# Tuning a minibinder against UPF0102 protein CVT95_12795

The target is UPF0102 protein CVT95_12795, from Bacteroidota.

Target sequence: MIHKQIIGKKGEQLAVDYLISNNYKICHKNWRKGKDEIDIIALEDDFIIFVEVKTRTSDFFGQPESFVNQRKQENMIRAANAYVEEKDIDKEVRFDIISIILSNNKTSLKHIKDAFNALS

Starting minibinder: QEEEEEEEERALRALRAFYAENQGSGNVEFVFTLKEIKAALKYLKSNGFIDPPFINFLKSFYSLLLEALEAQ

Backbone model:
Amino acid sequence: MIHKQIIGKKGEQLAVDYLISNNYKICHKNWRKGKDEIDIIALEDDFIIFVEVKTRTSDFFGQPESFVNQRKQENMIRAANAYVEEKDIDKEVRFDIISIILSNNKTSLKHIKDAFNALS
Amino acid sequence: QEEEEEEEERALRALRAFYAENQGSGNVEFVFTLKEIKAALKYLKSNGFIDPPFINFLKSFYSLLLEALEAQ
Repeated sequence: MIHKQIIGKKGEQLAVDYLISNNYKICHKNWRKGKDEIDIIALEDDFIIFVEVKTRTSDFFGQPESFVNQRKQENMIRAANAYVEEKDIDKEVRFDIISIILSNNKTSLKHIKDAFNALS
Repeated sequence: QEEEEEEEERALRALRAFYAENQGSGNVEFVFTLKEIKAALKYLKSNGFIDPPFINFLKSFYSLLLEALEAQ
């Protein structure tokens, strides 16, 4: 349990460092509004980007790496709308996934841009 | 000597992969081993390379992989 929490936190930090190394500006980490939470909020060019970070090990059973269930999508969309309104953001909104998989002495990071949108 | 050359080649492969993946506008994917990350960090330090965001990225990659291995 505690090791999975540490791996999750390190996965989020890896995602933050990846984004910074690719010239994203980090606006917030673990931003909360009510019950909704966004792992990372970042800026790239004309976009405000809401990022979900998924960290899995080789013994994890779950959905495809790009999967975010509809309830989670709705929660993220709700949180993103609140953030945009609160901060008076005038940029285009994008939802991304960063998937981190730890297996066989390897670590993979995949950045899936525009993974879902508010119109779905 | 031969091990040092292999370690340097491992570092250069990791660095080339990183820069190649960052050229496109599509989805990005990196797959690195512990040995590759370690070699890249050693190579950058030995050659005086200073790019804090990139170095921090590699350090976070290394730290996460070490934690996962210790959990096994």

Every structure and outcome here comes from a computer prediction, not from an assay.

## 1. p.Phe57Ile and p.Leu64Glu

With p.Phe57Ile and p.Leu64Glu, the binder is predicted to bind much more weakly. In its third helix, Phe57 originally rests against target Leu14, Asp17 and Tyr18, and Leu64 against target Ile7, Lys10 and Leu102. The mutant cannot be placed reliably. Burying a charge at position 64 is a plausible cause, though losing the aromatic ring may also matter.

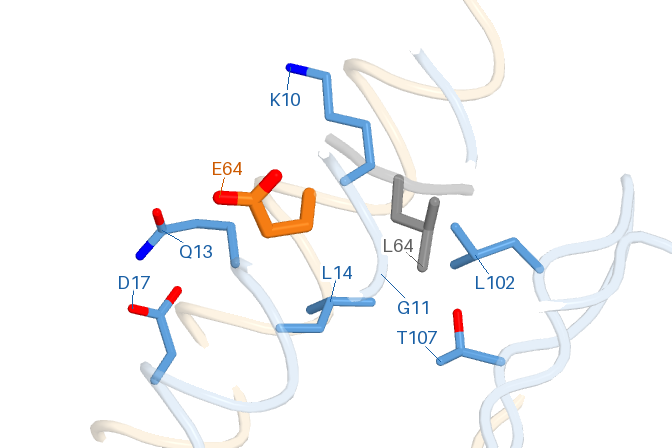
The p.Leu64Glu site near target Lys10, Leu14 and Leu102, with the old side chain gray, the new one orange and target residues blue. Each close-up shows one of several predicted models, with close polar atoms joined by dashes; the discussion ignores those that don't recur across predictions.

## 2. p.Asn27Asp and p.Leu69Ile

Pairing p.Asn27Asp with p.Leu69Ile leaves computed binding about the same, so neither is kept. Binder Asp27 still touches target Ile112 but loses asparagine's hydrogen bond to the target Lys113 backbone. Binder Leu69 only grazes target Asn105, so it probably has little to lose.

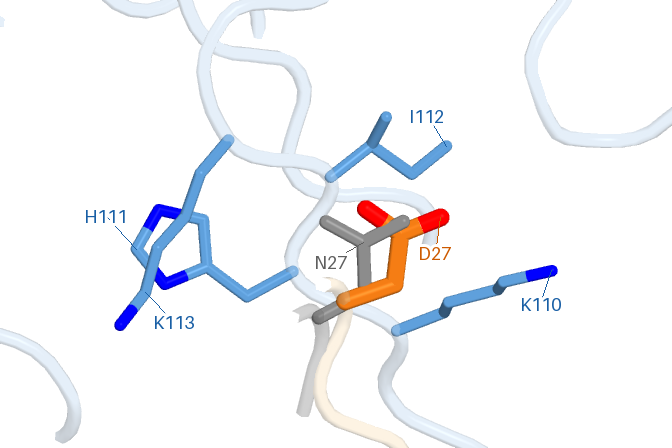
The p.Asn27Asp site beside target Ile112 and Lys113.

## 3. p.Glu29Pro

The p.Glu29Pro mutant underperforms in silico. This strand position still meets target Lys110, but neighboring binder Val28 loses its backbone hydrogen bond with target His111, and binder Phe61 leaves target Leu109. Proline's constrained backbone may distort the pairing between binder and target strands.

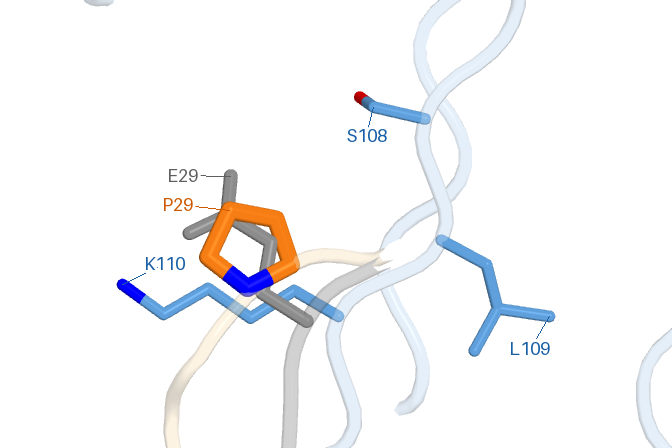
The p.Glu29Pro site with target Ser108, Leu109 and Lys110.

## 4. p.Phe57Tyr and p.Leu64Ile

Under p.Phe57Tyr and p.Leu64Ile, computed binding goes down sharply. Both look conservative, adding a hydroxyl and moving a branch point, yet no dependable complex emerges. The fit against the target helix bearing Ile7 and Leu14 may demand particular shapes, although neither mutation can be blamed alone.

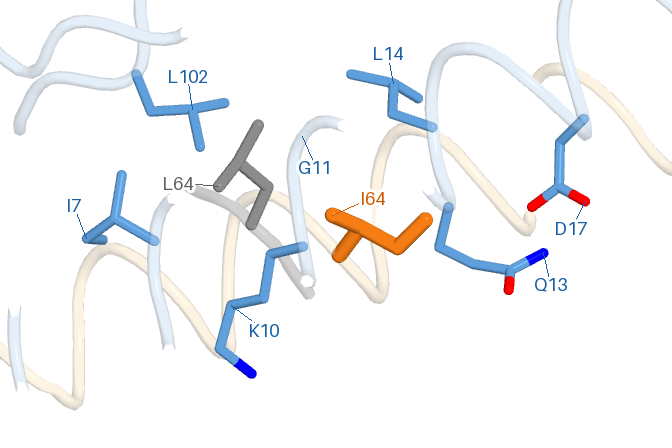
The p.Leu64Ile site among target Ile7, Lys10, Leu14 and Leu102.

## 5. p.Val28Pro and p.Glu70Lys

The mutant carrying p.Val28Pro and p.Glu70Lys is predicted to bind more tightly and becomes the working design. Binder Pro28 keeps the backbone hydrogen bond with target His111 and now also nestles against that residue. Here proline sits in a loop, which it may stiffen helpfully. Binder position 70 has no lasting target contact before or after, but its charge reversal could contribute.

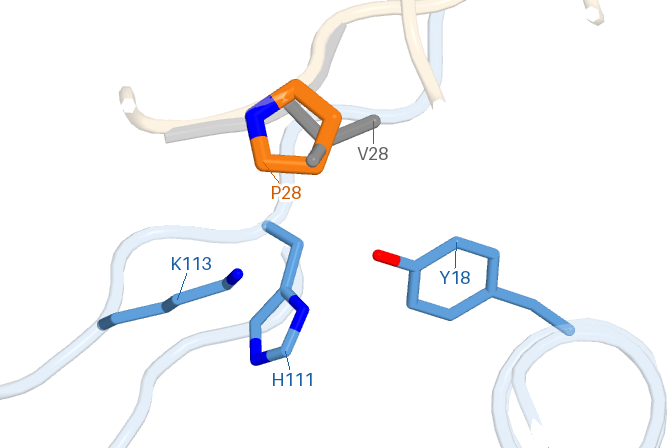
The p.Val28Pro site near target Tyr18, His111 and Lys113.

## 6. p.Asn22Lys and p.Phe54Val

Add p.Asn22Lys and p.Phe54Val, and computed binding goes up; both carry forward. In the binder's first helix, Asn22 by now only brushes the target's own Asn22. The longer lysine hydrogen bonds to that residue and to the target Ser21 backbone, so reach may be the advantage. Binder position 54 skims target Ser21 either way, and its share is unresolved.

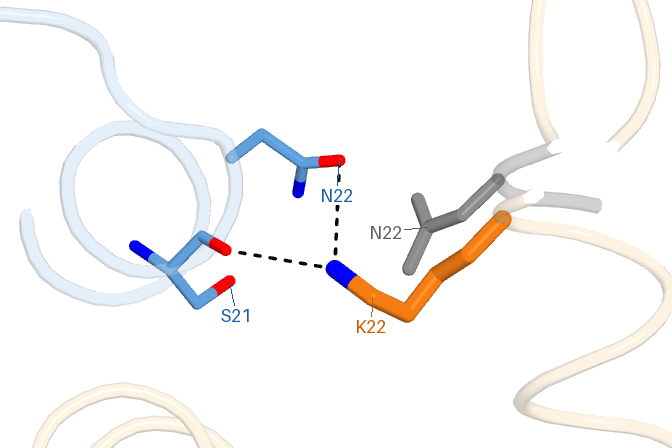
The binder's p.Asn22Lys site opposite target Ser21 and Asn22.

## 7. p.Lys22Asn and p.Asn27Phe

The combination of p.Lys22Asn and p.Asn27Phe underperforms badly in silico. Reverting binder position 22 removes the lysine's hydrogen bonds. In the binder's loop, Phe27 lies against target Lys110 and Ile112, giving up the contact with His111 and the bond to the Lys113 backbone. Losing polar anchors at both sites probably explains the drop.

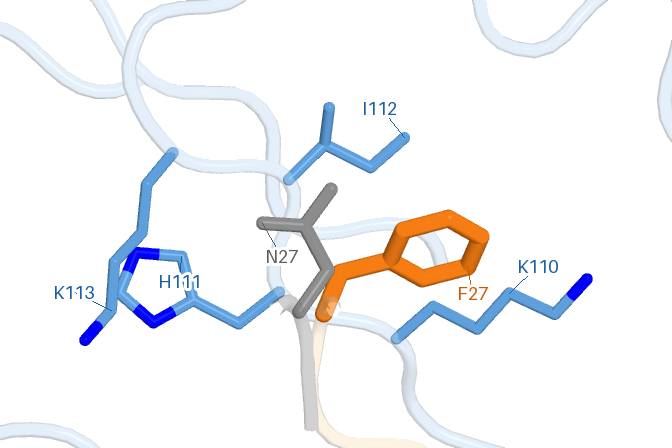
The p.Asn27Phe site alongside target Lys110 through Lys113.

## 8. p.Pro28Asp and p.Phe30Trp

With p.Pro28Asp and p.Phe30Trp, predicted binding is far weaker. Both positions keep their backbone hydrogen bonds, and binder Trp30 still meets target Tyr18. However, Asp28 lacks proline's packing against target His111, and binder Lys22 loses its hydrogen bonds. A looser loop, a bulkier ring or both could be responsible.

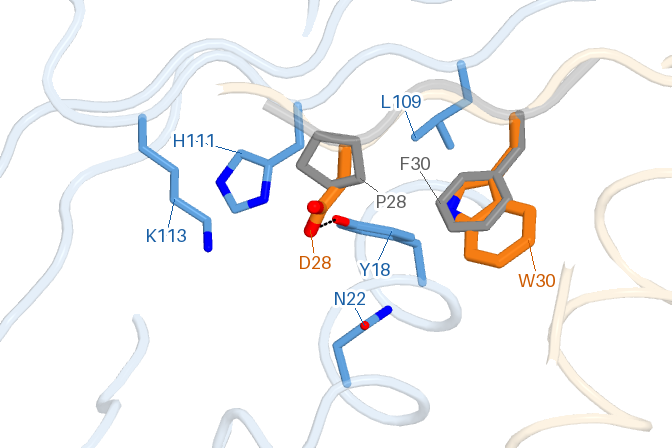
The p.Pro28Asp and p.Phe30Trp sites with target Tyr18, Leu109 and His111.

## 9. p.Asn56Arg and p.Glu67Gly

Introducing p.Asn56Arg and p.Glu67Gly sends computed binding steeply down. Binder Arg56 makes fuller contact with target Asp17. Meanwhile, glycine surrenders nearly everything binder Glu67 provides: a hydrogen bond to target His3 and packing against His3, Ile6, Ile7 and Lys10. Glycine also tends to destabilize helices, making it the likelier culprit.

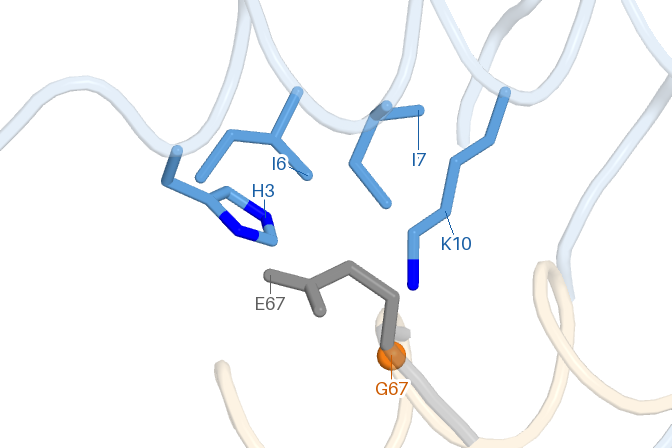
The p.Glu67Gly site facing target His3, Ile6, Ile7 and Lys10.

## 10. p.Phe30Tyr

On its own, p.Phe30Tyr outperforms the working design in silico and is kept. Like phenylalanine, binder Tyr30 leans on target Tyr18 and pairs its backbone with target Leu109. The added hydroxyl may suit a partly exposed site, but the contacts do not explain the gain; binder Lys22 even loses its bond to target Asn22.

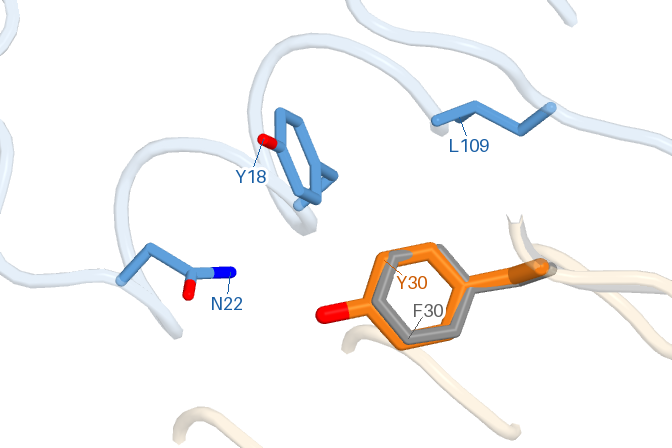
The p.Phe30Tyr site near target Tyr18, Asn22 and Leu109.

## 11. p.Val31Ala and p.Ala68Arg

A mutant with p.Val31Ala and p.Ala68Arg is predicted to bind more weakly. Binder Arg68 stays on target Leu102, reaches target Thr57 and hydrogen bonds to target Asn104. But the smaller binder Ala31 loses target Lys106, and binder Gly26 loses its backbone bond to target Lys113. The new contacts apparently fail to compensate.

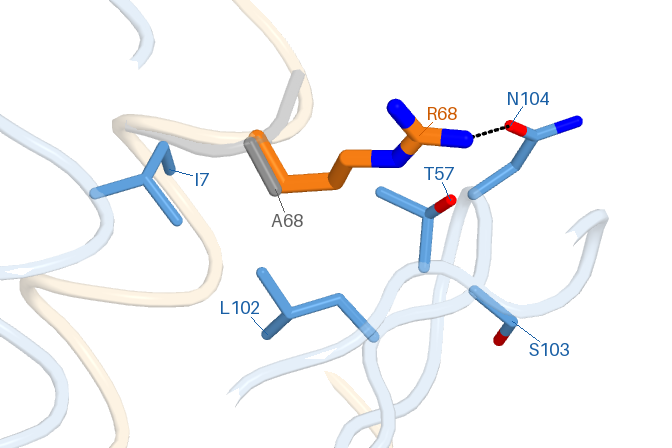
The p.Ala68Arg site with target Thr57, Leu102 and Asn104.

## 12. p.Phe57Tyr and p.Phe61Trp

After p.Phe57Tyr and p.Phe61Trp, computed binding falls a long way. Binder Tyr57 loses target Ser21, and binder Trp61 loses target Thr107. The binder shifts, and its Gly26 and Asn27 shed contacts along target His111 to Lys113. The larger rings may not fit around target Leu14 without displacing the rest.

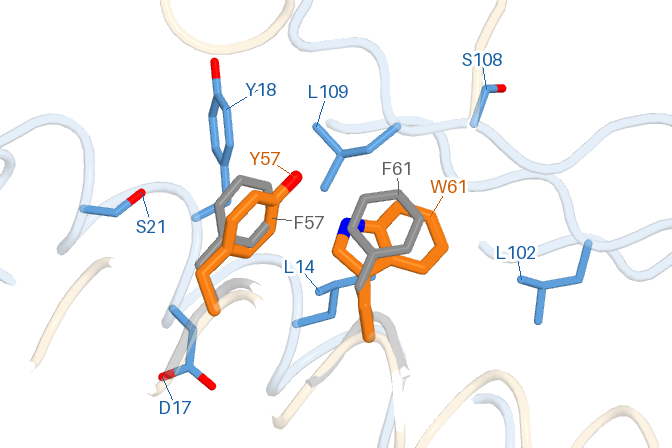
The p.Phe57Tyr and p.Phe61Trp sites around target Leu14, Tyr18 and Leu109.

## 13. p.Phe32Gly and p.Ala71Gly

Together, p.Phe32Gly and p.Ala71Gly underperform by a wide margin in silico. In the working design, Phe32 pairs its backbone with target Thr107, and Ala71 touches target His3. The mutant's placement is uncertain. Glycine can still form backbone bonds, but its flexibility may loosen both the strand and the helix end.

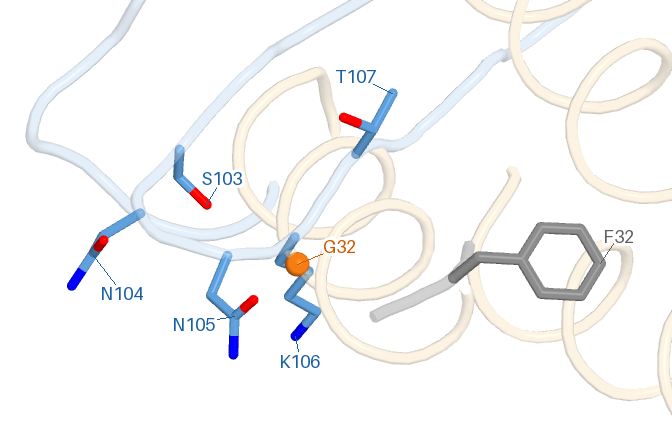
The p.Phe32Gly site near target Lys106 and Thr107, with the mutant overlaid on the working design's pose.

## 14. p.Phe61Trp and p.Leu65Arg

Given p.Phe61Trp and p.Leu65Arg, the binder is predicted to bind far more weakly, with no trustworthy arrangement on the target. Binder Phe61 normally bridges target Leu14 and Thr107 to Leu109, while binder Leu65 covers target Asn105 to Thr107. Extra bulk and charge probably disrupt this hydrophobic pair.

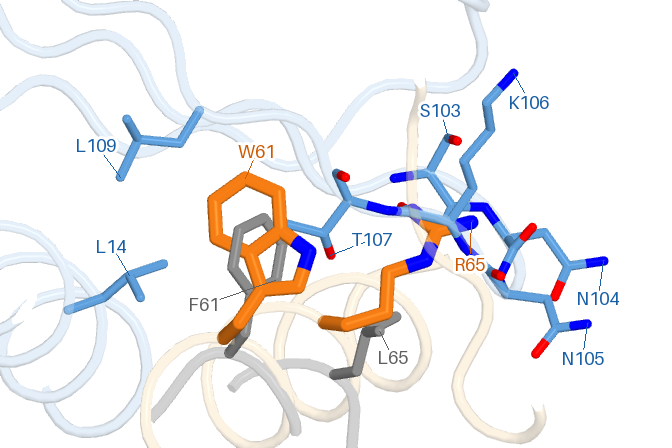
The p.Phe61Trp and p.Leu65Arg sites near target Leu14, Asn105 and Thr107, with the mutant overlaid on the working design's pose.

## 15. p.Pro28Val and p.Tyr30Phe

The reversions p.Pro28Val and p.Tyr30Phe bring computed binding down substantially. Backbone pairing survives at both positions, but binder residues 27 and 28 stop packing against target His111, and binder Gly26 loses its bond to target Lys113. This fits a loop-organizing role for proline, though the favorable tyrosine is removed too.

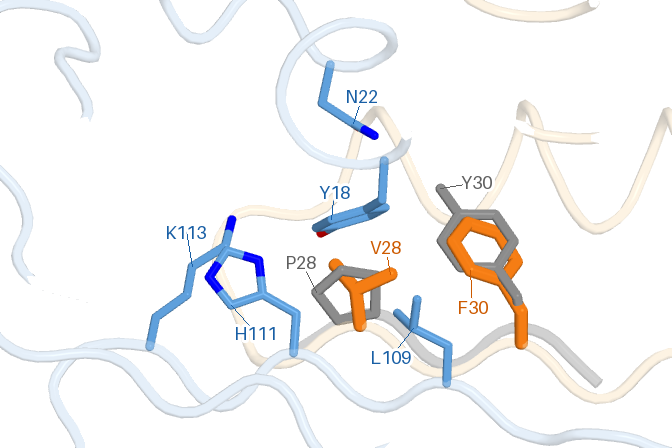
The p.Pro28Val and p.Tyr30Phe sites beside target Tyr18, Leu109 and His111.

## 16. p.Asn27Asp

Tried alone, p.Asn27Asp makes no appreciable difference to predicted binding, and asparagine stays. Binder Asp27 retains the contacts with target His111 and Ile112 and the modelled bond to the Lys113 backbone. The position seems to tolerate a charged side chain of similar size.

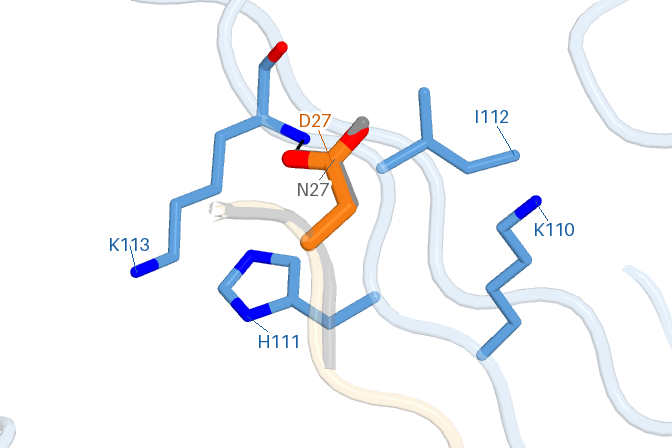
The p.Asn27Asp site with target His111, Ile112 and Lys113.

## 17. p.Asn27Phe and p.Phe61Leu

Combining p.Asn27Phe with p.Phe61Leu greatly weakens computed binding. Binder residues 26 to 28 lose their hydrogen bonds to target His111 and Lys113, while the smaller binder Leu61 no longer reaches target Ser108 or Leu109. Both losses plausibly matter, and their effects cannot be separated.

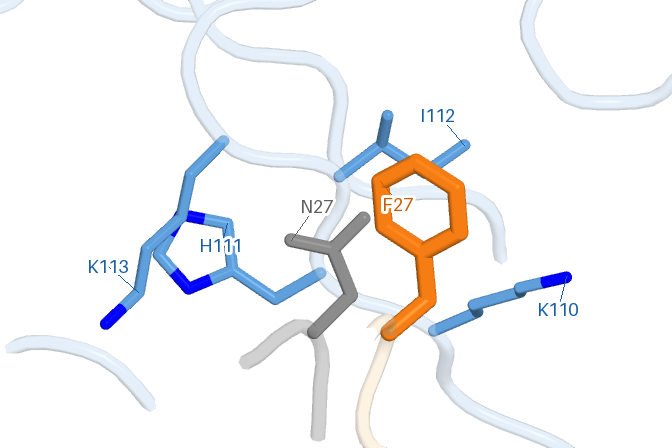
The p.Asn27Phe site next to target Lys110 through Lys113.

## The resulting design

The best design is mutant 10, which carries p.Asn22Lys, p.Val28Pro, p.Phe30Tyr, p.Phe54Val and p.Glu70Lys. It is predicted to bind much more tightly than the starting minibinder.

Final sequence: QEEEEEEEERALRALRAFYAEKQGSGNPEYVFTLKEIKAALKYLKSNGFIDPPVINFLKSFYSLLLEALKAQ

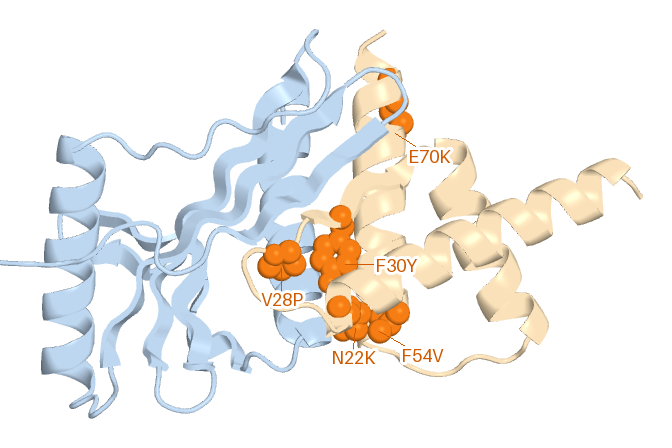
The final complex, with the target pale blue, the binder pale orange and side chains that differ from the start as orange spheres.

## What this target wants

The predictions favor a binder that pairs its backbone with target Thr107, Leu109 and His111 while laying a helix along the target helix from His3 to Ser21. In the binder's loop and strand, they favor a small polar residue at 27, proline at 28 and tyrosine at 30, with Val31 and Phe32 retained. Binder Lys22 appears useful for reaching target Ser21. Of the retained mutations, only p.Phe30Tyr shows its benefit in isolation.

On the binder's third helix, the predictions favor closely fitting hydrophobic side chains at Phe57, Phe61, Leu64 and Leu65, plus the long, polar Glu67 near target His3. They argue against proline at strand position 29. With less certainty, because these mutations come in pairs, they also disfavor resizing or charging that hydrophobic face, phenylalanine at 27, and glycine at the strand and helix contacts.